The target is a nucleotidyltransferase-like protein from Thermomonosporaceae, or possibly one domain of it. Its site is a mostly helical surface mixing hydrophobic and charged side chains.

Target: MLASGVTPAFGTDGHLPCGRYRVDMEAAYDLLVGADRFKSSATRPHLWRNLTIYLLVFDDLEREYAGILGGCSIIHNLWIGGSFVSTKNEPDDIDLTVFTDAEAIDALKNKPGSGWIKDAFNRDKIQVRYGLDPHQVNYVAVPRVFRPTDMTLRERDYFRDRGRFDDWWQRTHPPGTVDKQAPTVESCVPARGYLEVTL

Starting nanobody: QVQLVESGGGLVQPGGSLRLSCAASRSIYDFYPVGWYRQAPGKERESVASHRPYGSAKYADSVKGRFTISRDNAKNTVYLQMNSLKPEDTAVYYCTTRVFRSRGDSWGQGTQVTVSS

Modelled complex:
Amino acid sequence: MLASGVTPAFGTDGHLPCGRYRVDMEAAYDLLVGADRFKSSATRPHLWRNLTIYLLVFDDLEREYAGILGGCSIIHNLWIGGSFVSTKNEPDDIDLTVFTDAEAIDALKNKPGSGWIKDAFNRDKIQVRYGLDPHQVNYVAVPRVFRPTDMTLRERDYFRDRGRFDDWWQRTHPPGTVDKQAPTVESCVPARGYLEVTL
Amino acid sequence: QVQLVESGGGLVQPGGSLRLSCAASRSIYDFYPVGWYRQAPGKERESVASHRPYGSAKYADSVKGRFTISRDNAKNTVYLQMNSLKPEDTAVYYCTTRVFRSRGDSWGQGTQVTVSS
Repeated sequence: MLASGVTPAFGTDGHLPCGRYRVDMEAAYDLLVGADRFKSSATRPHLWRNLTIYLLVFDDLEREYAGILGGCSIIHNLWIGGSFVSTKNEPDDIDLTVFTDAEAIDALKNKPGSGWIKDAFNRDKIQVRYGLDPHQVNYVAVPRVFRPTDMTLRERDYFRDRGRFDDWWQRTHPPGTVDKQAPTVESCVPARGYLEVTL
Repeated sequence: QVQLVESGGGLVQPGGSLRLSCAASRSIYDFYPVGWYRQAPGKERESVASHRPYGSAKYADSVKGRFTISRDNAKNTVYLQMNSLKPEDTAVYYCTTRVFRSRGDSWGQGTQVTVSS
């Protein structure tokens, strides 16, 4: 796993090495859109544009309600996975996990414009409008040493959902497998990496 | 992160024109909204023009029809063309790019525009 601040490279199998790679938006763009390998891609610049527009709507809300939010952001970070994080030249969409701050969401309930937060995770509408496939995970900070029995329900849900997507974004289909084949112990082994994008 | 350097300000007579430039340290075309703000002495900073990635430009009512924001992506530069200048346009003009998370935008140091006889 590469250290923070080092952009990973695709291997010969067309994937990043297993793991989660922390990058900023600029590094993610350079790897996934701006790289010479993708210079002929039509879909990658288009999808990135739509991702940017999607994120700016959240940023607009953050700026409008900065006083209420006390300096907190609505989005903590993103995970980007799927075929967009591979050497596929023309991916159909961007697969996202969007970590939303649970306290920020609570603070914005019923505020003008906050309906976007629900709309942003209506996968059918977002896929059609933006080409994005977003999955929400409600981020909760846990600034303590704890045991599993010490978790609140919100903390348990956060770790469960985080763990689910950490596993899912590292899976791929082994070469030569038949579509729709049931998962096996072998197919659930991590086989590729994905990006954690800081905003 | 992104460094911005404004230039092109100066002294000009009413009715004249100036073109301000904002050179960025890297491409901002695909990432961030860019904008021009101005601050006249004793007044609060106000938005003049903005341009979202892949979107249209927006202008303050006081400059609409006279000012045009544009960009040259090959040079990583954003421009503000200012025509039909009035004494009321006298201000320090700042280029900015909007960074995600409302903690802070990137700003240049500003360039002075003075419109007087």

Structures and outcomes alike come from computer modelling, and none has been checked by experiment. Numbering is sequential along each chain, and substitutions are always in the binder. Each mutant is compared with the parent, the best design so far.

R52 in CDR2 forms a salt bridge with target D60. What does R52N do?

Prediction: The effect is neutral. N52 has no stable contact, while binder D30 gains a backbone hydrogen bond to target R49. The bridge appears dispensable here.

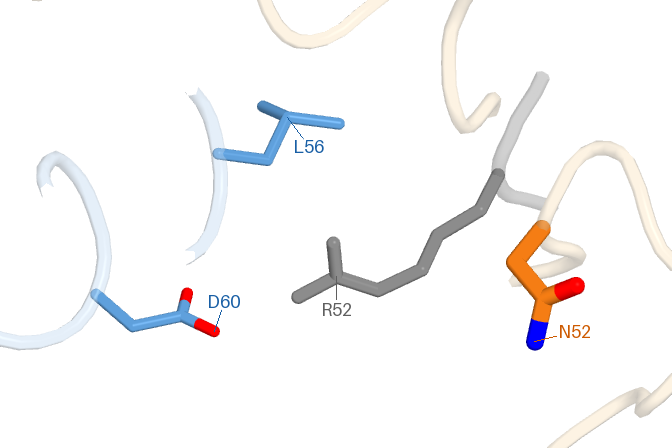
R52N beside target L56 and D60, with the old side chain gray, the new one orange and target residues blue. Only one of the repeated predictions is pictured each time, with dashes for its possible hydrogen bonds; the description keeps to bonds found in a majority of the models.

Binder D30 in CDR1 has no lasting contact with the target. Does D30L matter?

Prediction: It is computed to be favorable and enters the parent. L30 also lacks stable contacts, but binder S27 now hydrogen-bonds to target Y29, and binder I28 packs against target E26 and Y29. The benefit may come indirectly, through loop positioning.

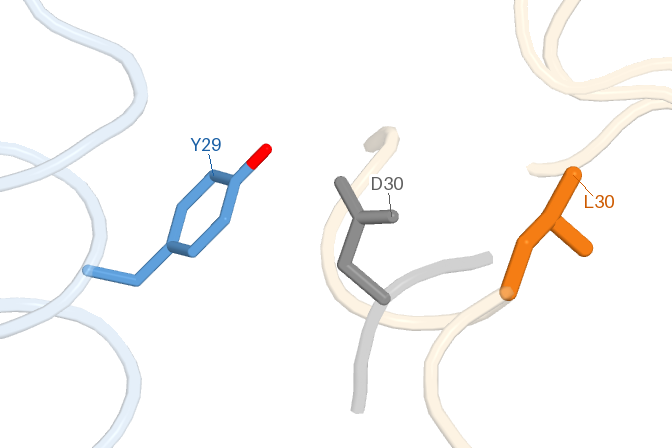
D30L near target Y29.

Y54 in CDR2 hydrogen-bonds to target H46 and R49 and packs against R49 and I53. S102 in CDR3 grazes target R63. How does Y54R with S102Y fare?

Prediction: The pair is tolerated, and the parent stays. R54 still lies against target R49 despite their like charges, and Y102 packs against target R63 and A66. Gains and losses may cancel.

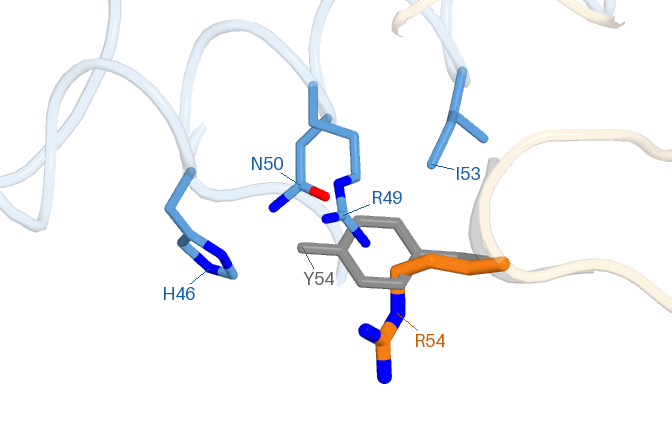
Y54R with target H46, R49, N50 and I53.

P33 in CDR1 touches target L56. R101 in CDR3 forms a salt bridge with target E62 and contacts S73, I75 and L199. What follows from P33I with R101L?

Prediction: The effect is strongly positive, and both are carried forward. The pose shifts. I33 still touches target L56, while L101 packs against target L55, F58 and D59, adding a backbone hydrogen bond to D59. Leucine plausibly suits this largely hydrophobic patch, though neither substitution is isolated.

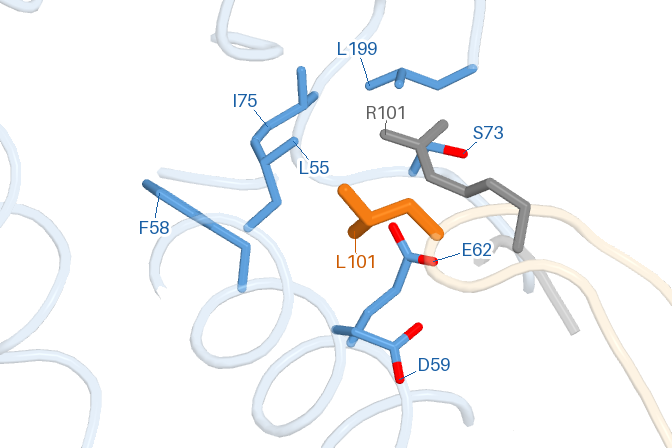
R101L among target L55, F58, D59, E62, S73, I75 and L199.

R98 in CDR3 forms a salt bridge with target D59 and rests against the like-charged R63. What does reversing its charge with R98E do?

Prediction: It is highly damaging. E98 pairs with target R63, but the bridge to D59 disappears, as does binder D105's bridge to R63. An acid probably fits poorly so near target D59 and D60.

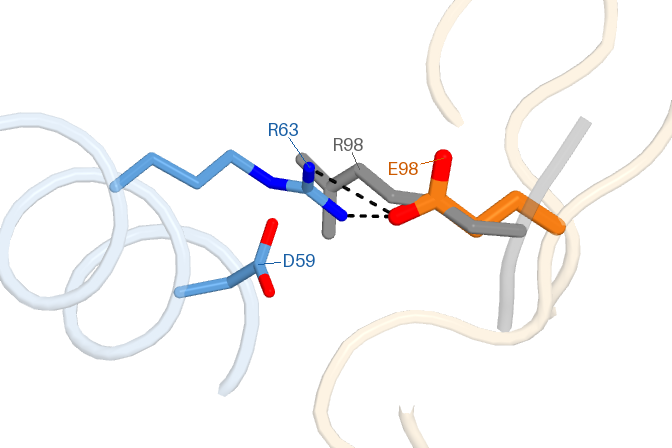
R98E with target D59 and R63.

K58 in CDR2 has no stable contact, while F100 in CDR3 packs against target T52, L55, L56 and D59. What about K58E with F100V?

Prediction: The pair is advantageous and joins the parent. E58 makes no contact either, and V100 keeps only target L55 and L56. Binder Y29 gains packing against target Y29 and D30, plus a hydrogen bond to the latter. The smaller side chain may let CDR1 settle closer.

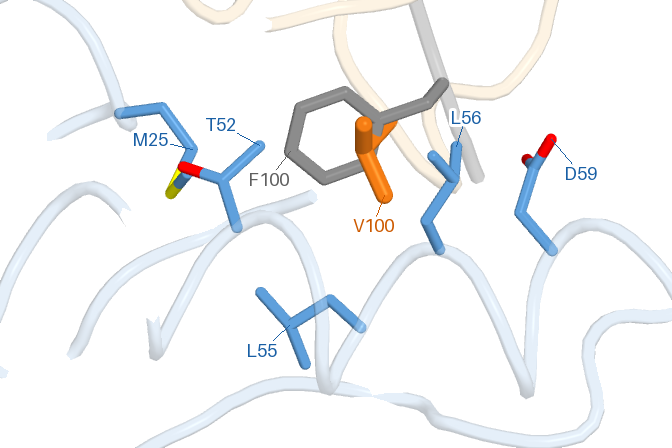
F100V with target M25, T52, L55, L56 and D59.

R52 now touches target L56 as well as pairing with D60, and nearby G55 has no stable contact. How does R52K with G55F compare?

Prediction: Little changes, and neither is kept. K52 preserves both contacts, and F55 packs against target I53 and L56. Extra packing evidently need not bring a gain.

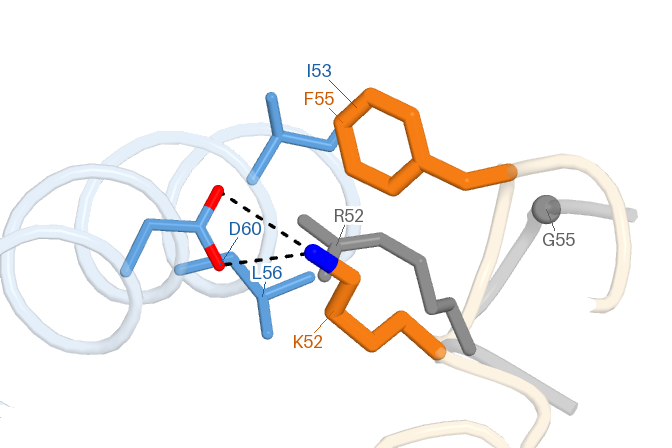
R52K and G55F with target I53, L56 and D60.

V100 sits against target L55 and L56. What happens when V100F restores the ring?

Prediction: This is computed to be unfavorable. F100 regains target T52 and D59, but binder Y29 loses its contacts with target Y29 and D30. This isolates valine's advantage and suggests that bulk here costs contacts in CDR1.

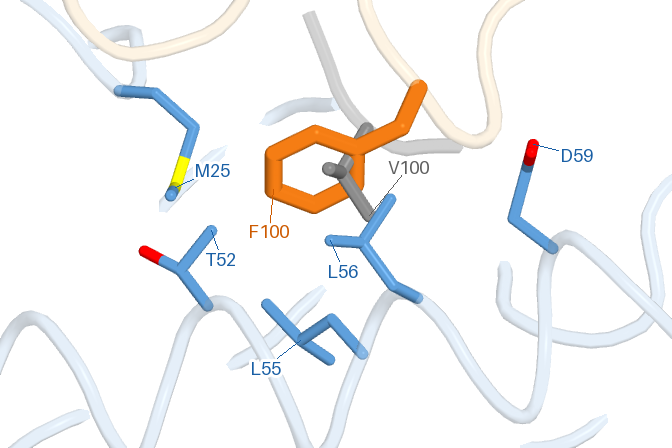
V100F with target M25, T52, L55, L56 and D59.

R52 contacts target L56 and D60. What does R52K do alone?

Prediction: It is tolerated but not adopted. Lysine keeps both contacts, although its charge lies near target R63. Either basic side chain seems to serve.

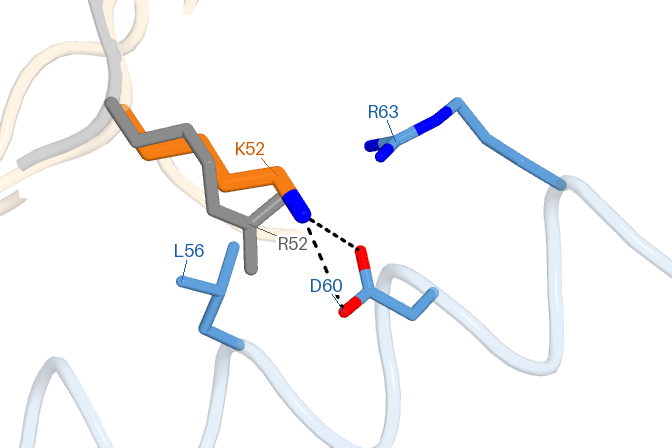
R52K with target L56, D60 and R63.

Y32 in CDR1 packs against and hydrogen-bonds to target E26, while R52 contacts target L56 and D60. What is the effect of Y32N with R52K?

Prediction: The effect is negative. N32 loses target E26, and K52 keeps the bridge to D60 but leaves L56. Since R52K alone is neutral, the shorter reach of asparagine is the likely cause.

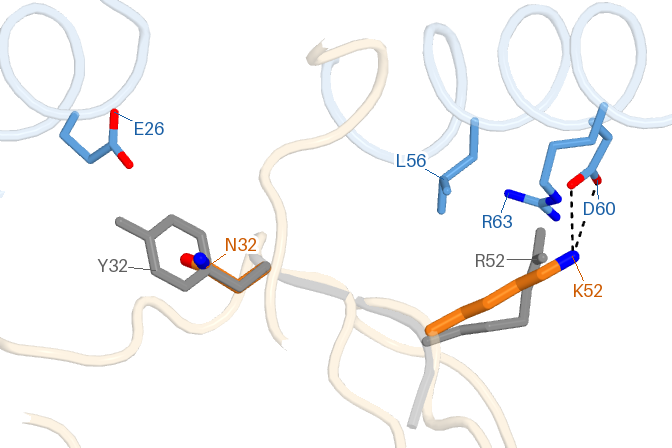
R52K and Y32N with target E26, L56, D60 and R63.

G104 in CDR3 has no stable contact. Does G104D matter alongside R52K, at the position touching target L56 and D60?

Prediction: The mutant is level with the parent, which stays. K52 retains both contacts, and D104 only brushes target M1, probably too peripheral to count.

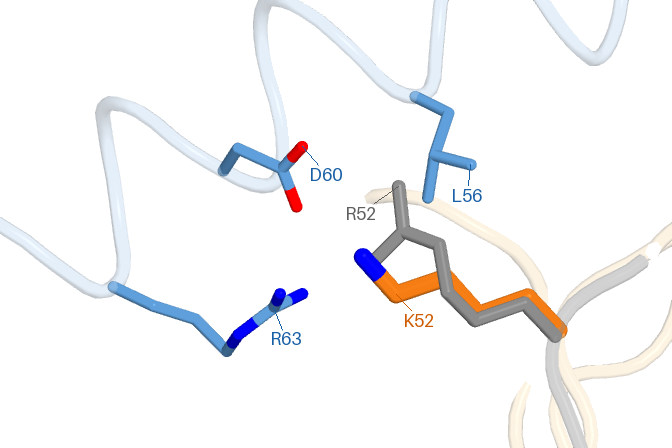
R52K beside target L56, D60 and R63.

Y54 now packs against target R49 and T52. How does Y54A fare?

Prediction: It is strongly unfavorable. A54 touches only target I53, and binder Y29 loses contacts with target E26, Y29 and D30. A large side chain against R49, which arginine also supplied earlier, may steady the whole arrangement.

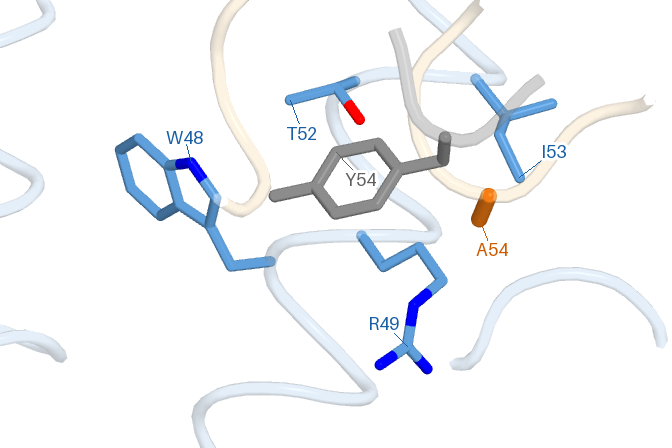
Y54A with target W48, R49, T52 and I53.

F31 in CDR1 nestles among target M25, E26, Y29, W48 and T52, and R103 in CDR3 touches target S73. What comes of F31N with R103D?

Prediction: The pair is very damaging. N31 only skims target M25, W48 and T52, D103 loses its contact, and binder Y29 pulls away. Removing a ring from nonpolar surroundings is a plausible cause, but R103D may contribute.

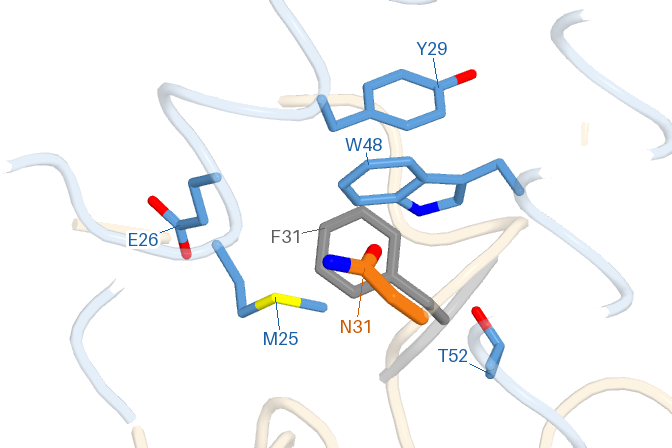
F31N among target M25, E26, Y29, W48 and T52.

V34 in CDR1 makes no stable contact with the target. What does V34M do?

Prediction: It makes no real difference and is not retained. M34 also stays off the target, which may explain the tolerance.

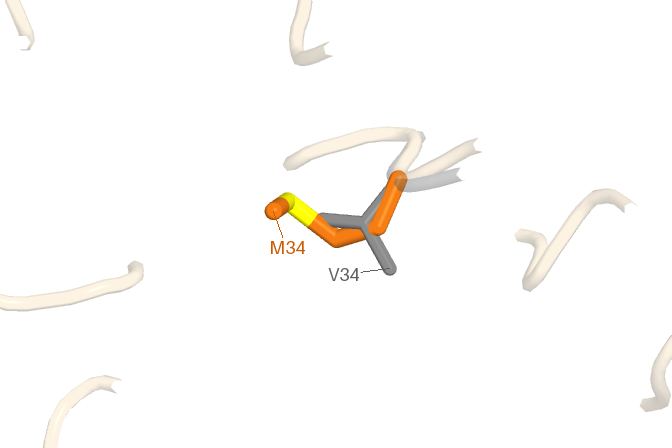
V34M, with no target residue close enough to draw.

A57 in CDR2 likewise lacks a target contact. What about A57P?

Prediction: The effect is neutral, and the parent stands. P57 makes no contact, and the loop apparently accommodates its rigidity.

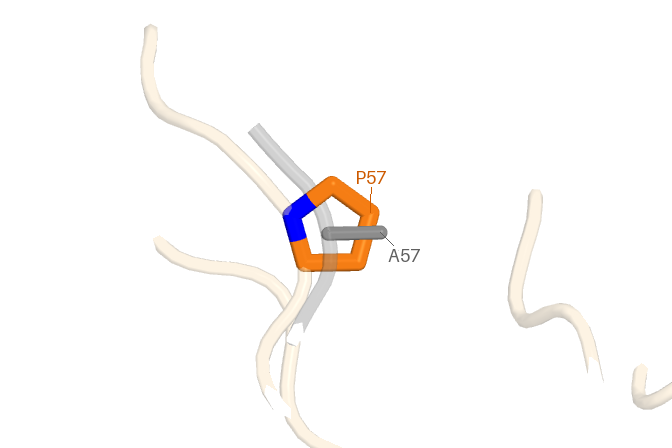
A57P, with no target residue near enough to show.

P53 in CDR2 packs against target T52 and L56. L101 now contacts target L55, F58, D59, E62, I75 and L199. How does P53S with L101S compare?

Prediction: The effect is strongly negative. The model cannot place this mutant reliably, so its contacts are unknown. Small polar serines presumably sacrifice hydrophobic packing, but the blame cannot be divided.

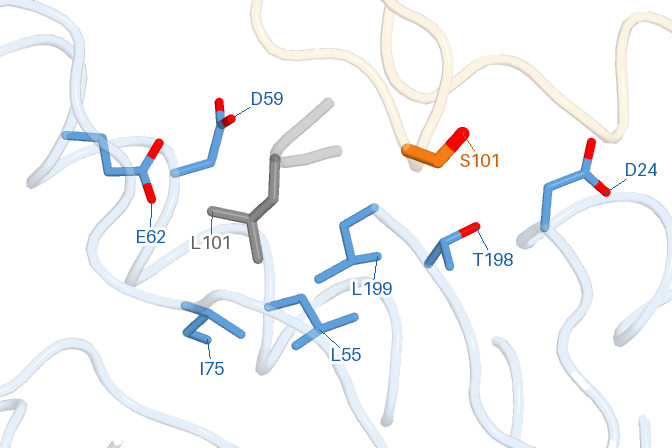
L101S laid onto the parent's pose, near target L55, D59, E62, I75 and L199.

Y32 holds target E26, and Y54 lies against target R49 and T52. What does Y32N with Y54Q do?

Prediction: It is computed to be highly unfavorable. N32 has no stable contact, and Q54, like alanine, touches only target I53. The drop exceeds that of Y32N with R52K, suggesting that leaving target R49 and T52 adds to the cost.

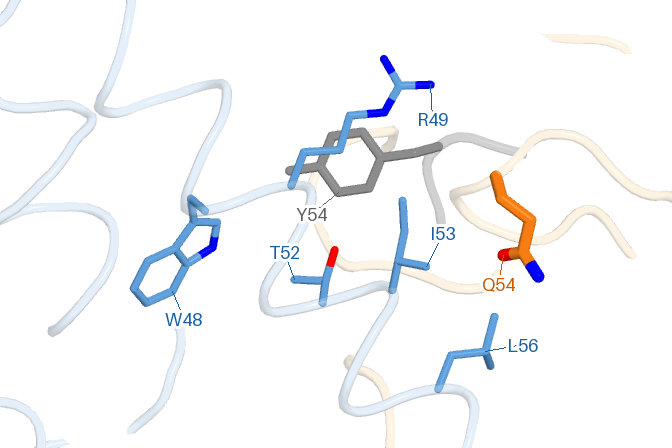
Y54Q with target W48, R49, T52, I53 and L56.

R98 contacts target D59 and R63, and L101 covers the patch around target L55, F58 and I75. What follows from R98M with L101Y?

Prediction: The pair is damaging. M98 has no stable contact. Y101 hydrogen-bonds to target E62 and the backbone of I74 and I75, but loses L55 and the backbone bond to D59. The new bonds apparently cannot offset the losses, though either substitution could be responsible.

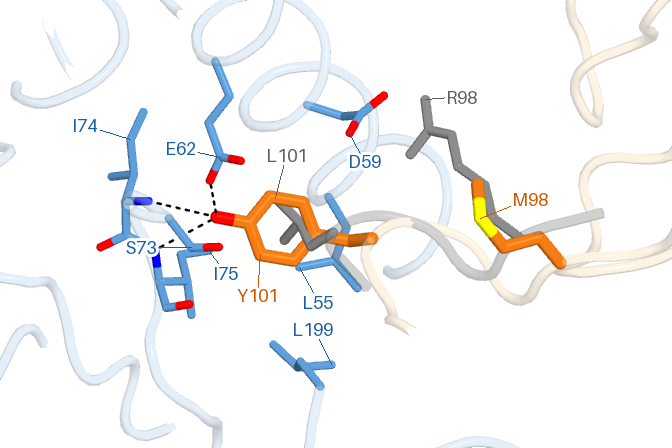
L101Y and R98M with target L55, D59, E62, I74, I75 and L199.

The best design carries D30L, P33I, K58E, F100V and L101 from R101L. It is predicted to be far better than the start, with a confidently modelled interface.

Final nanobody: QVQLVESGGGLVQPGGSLRLSCAASRSIYLFYIVGWYRQAPGKERESVASHRPYGSAEYADSVKGRFTISRDNAKNTVYLQMNSLKPEDTAVYYCTTRVVLSRGDSWGQGTQVTVSS

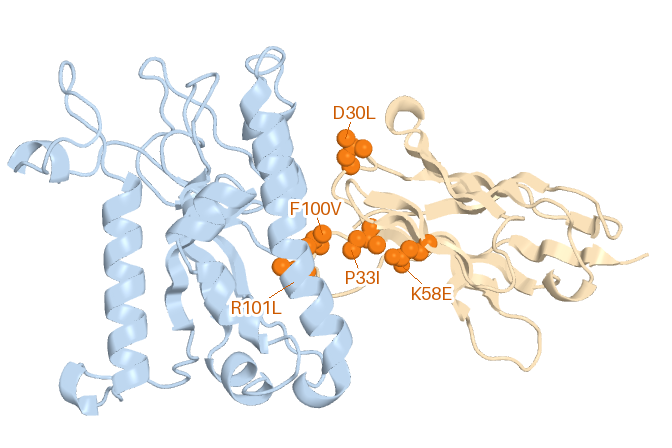
The final complex, with the target pale blue, the binder pale orange and side chains that differ from the start as orange spheres.

For this target, the predictions favor hydrophobic cover of the helical face around its L55 and L56: a compact valine at binder position 100 and, on evidence from paired substitutions, leucine at 101, isoleucine at 33 and proline at 53. They favor aromatic binder residues on the neighboring surface, with Y54 against target R49 and T52, Y32 at target E26, and probably F31 near target M25 and W48. Binder R98 supplies a positive charge for target D59, while binder D105 pairs with target R63. Leucine is preferred to aspartate at binder position 30, and positions 34, 52 and 57 tolerate the changes tried.

The predictions argue against an acid at binder position 98, phenylalanine at 100, alanine at 54, and probably small polar replacements for the other packing residues. Added contacts alone are a poor guide, since a side chain can touch more of the target while another loop loses its hold.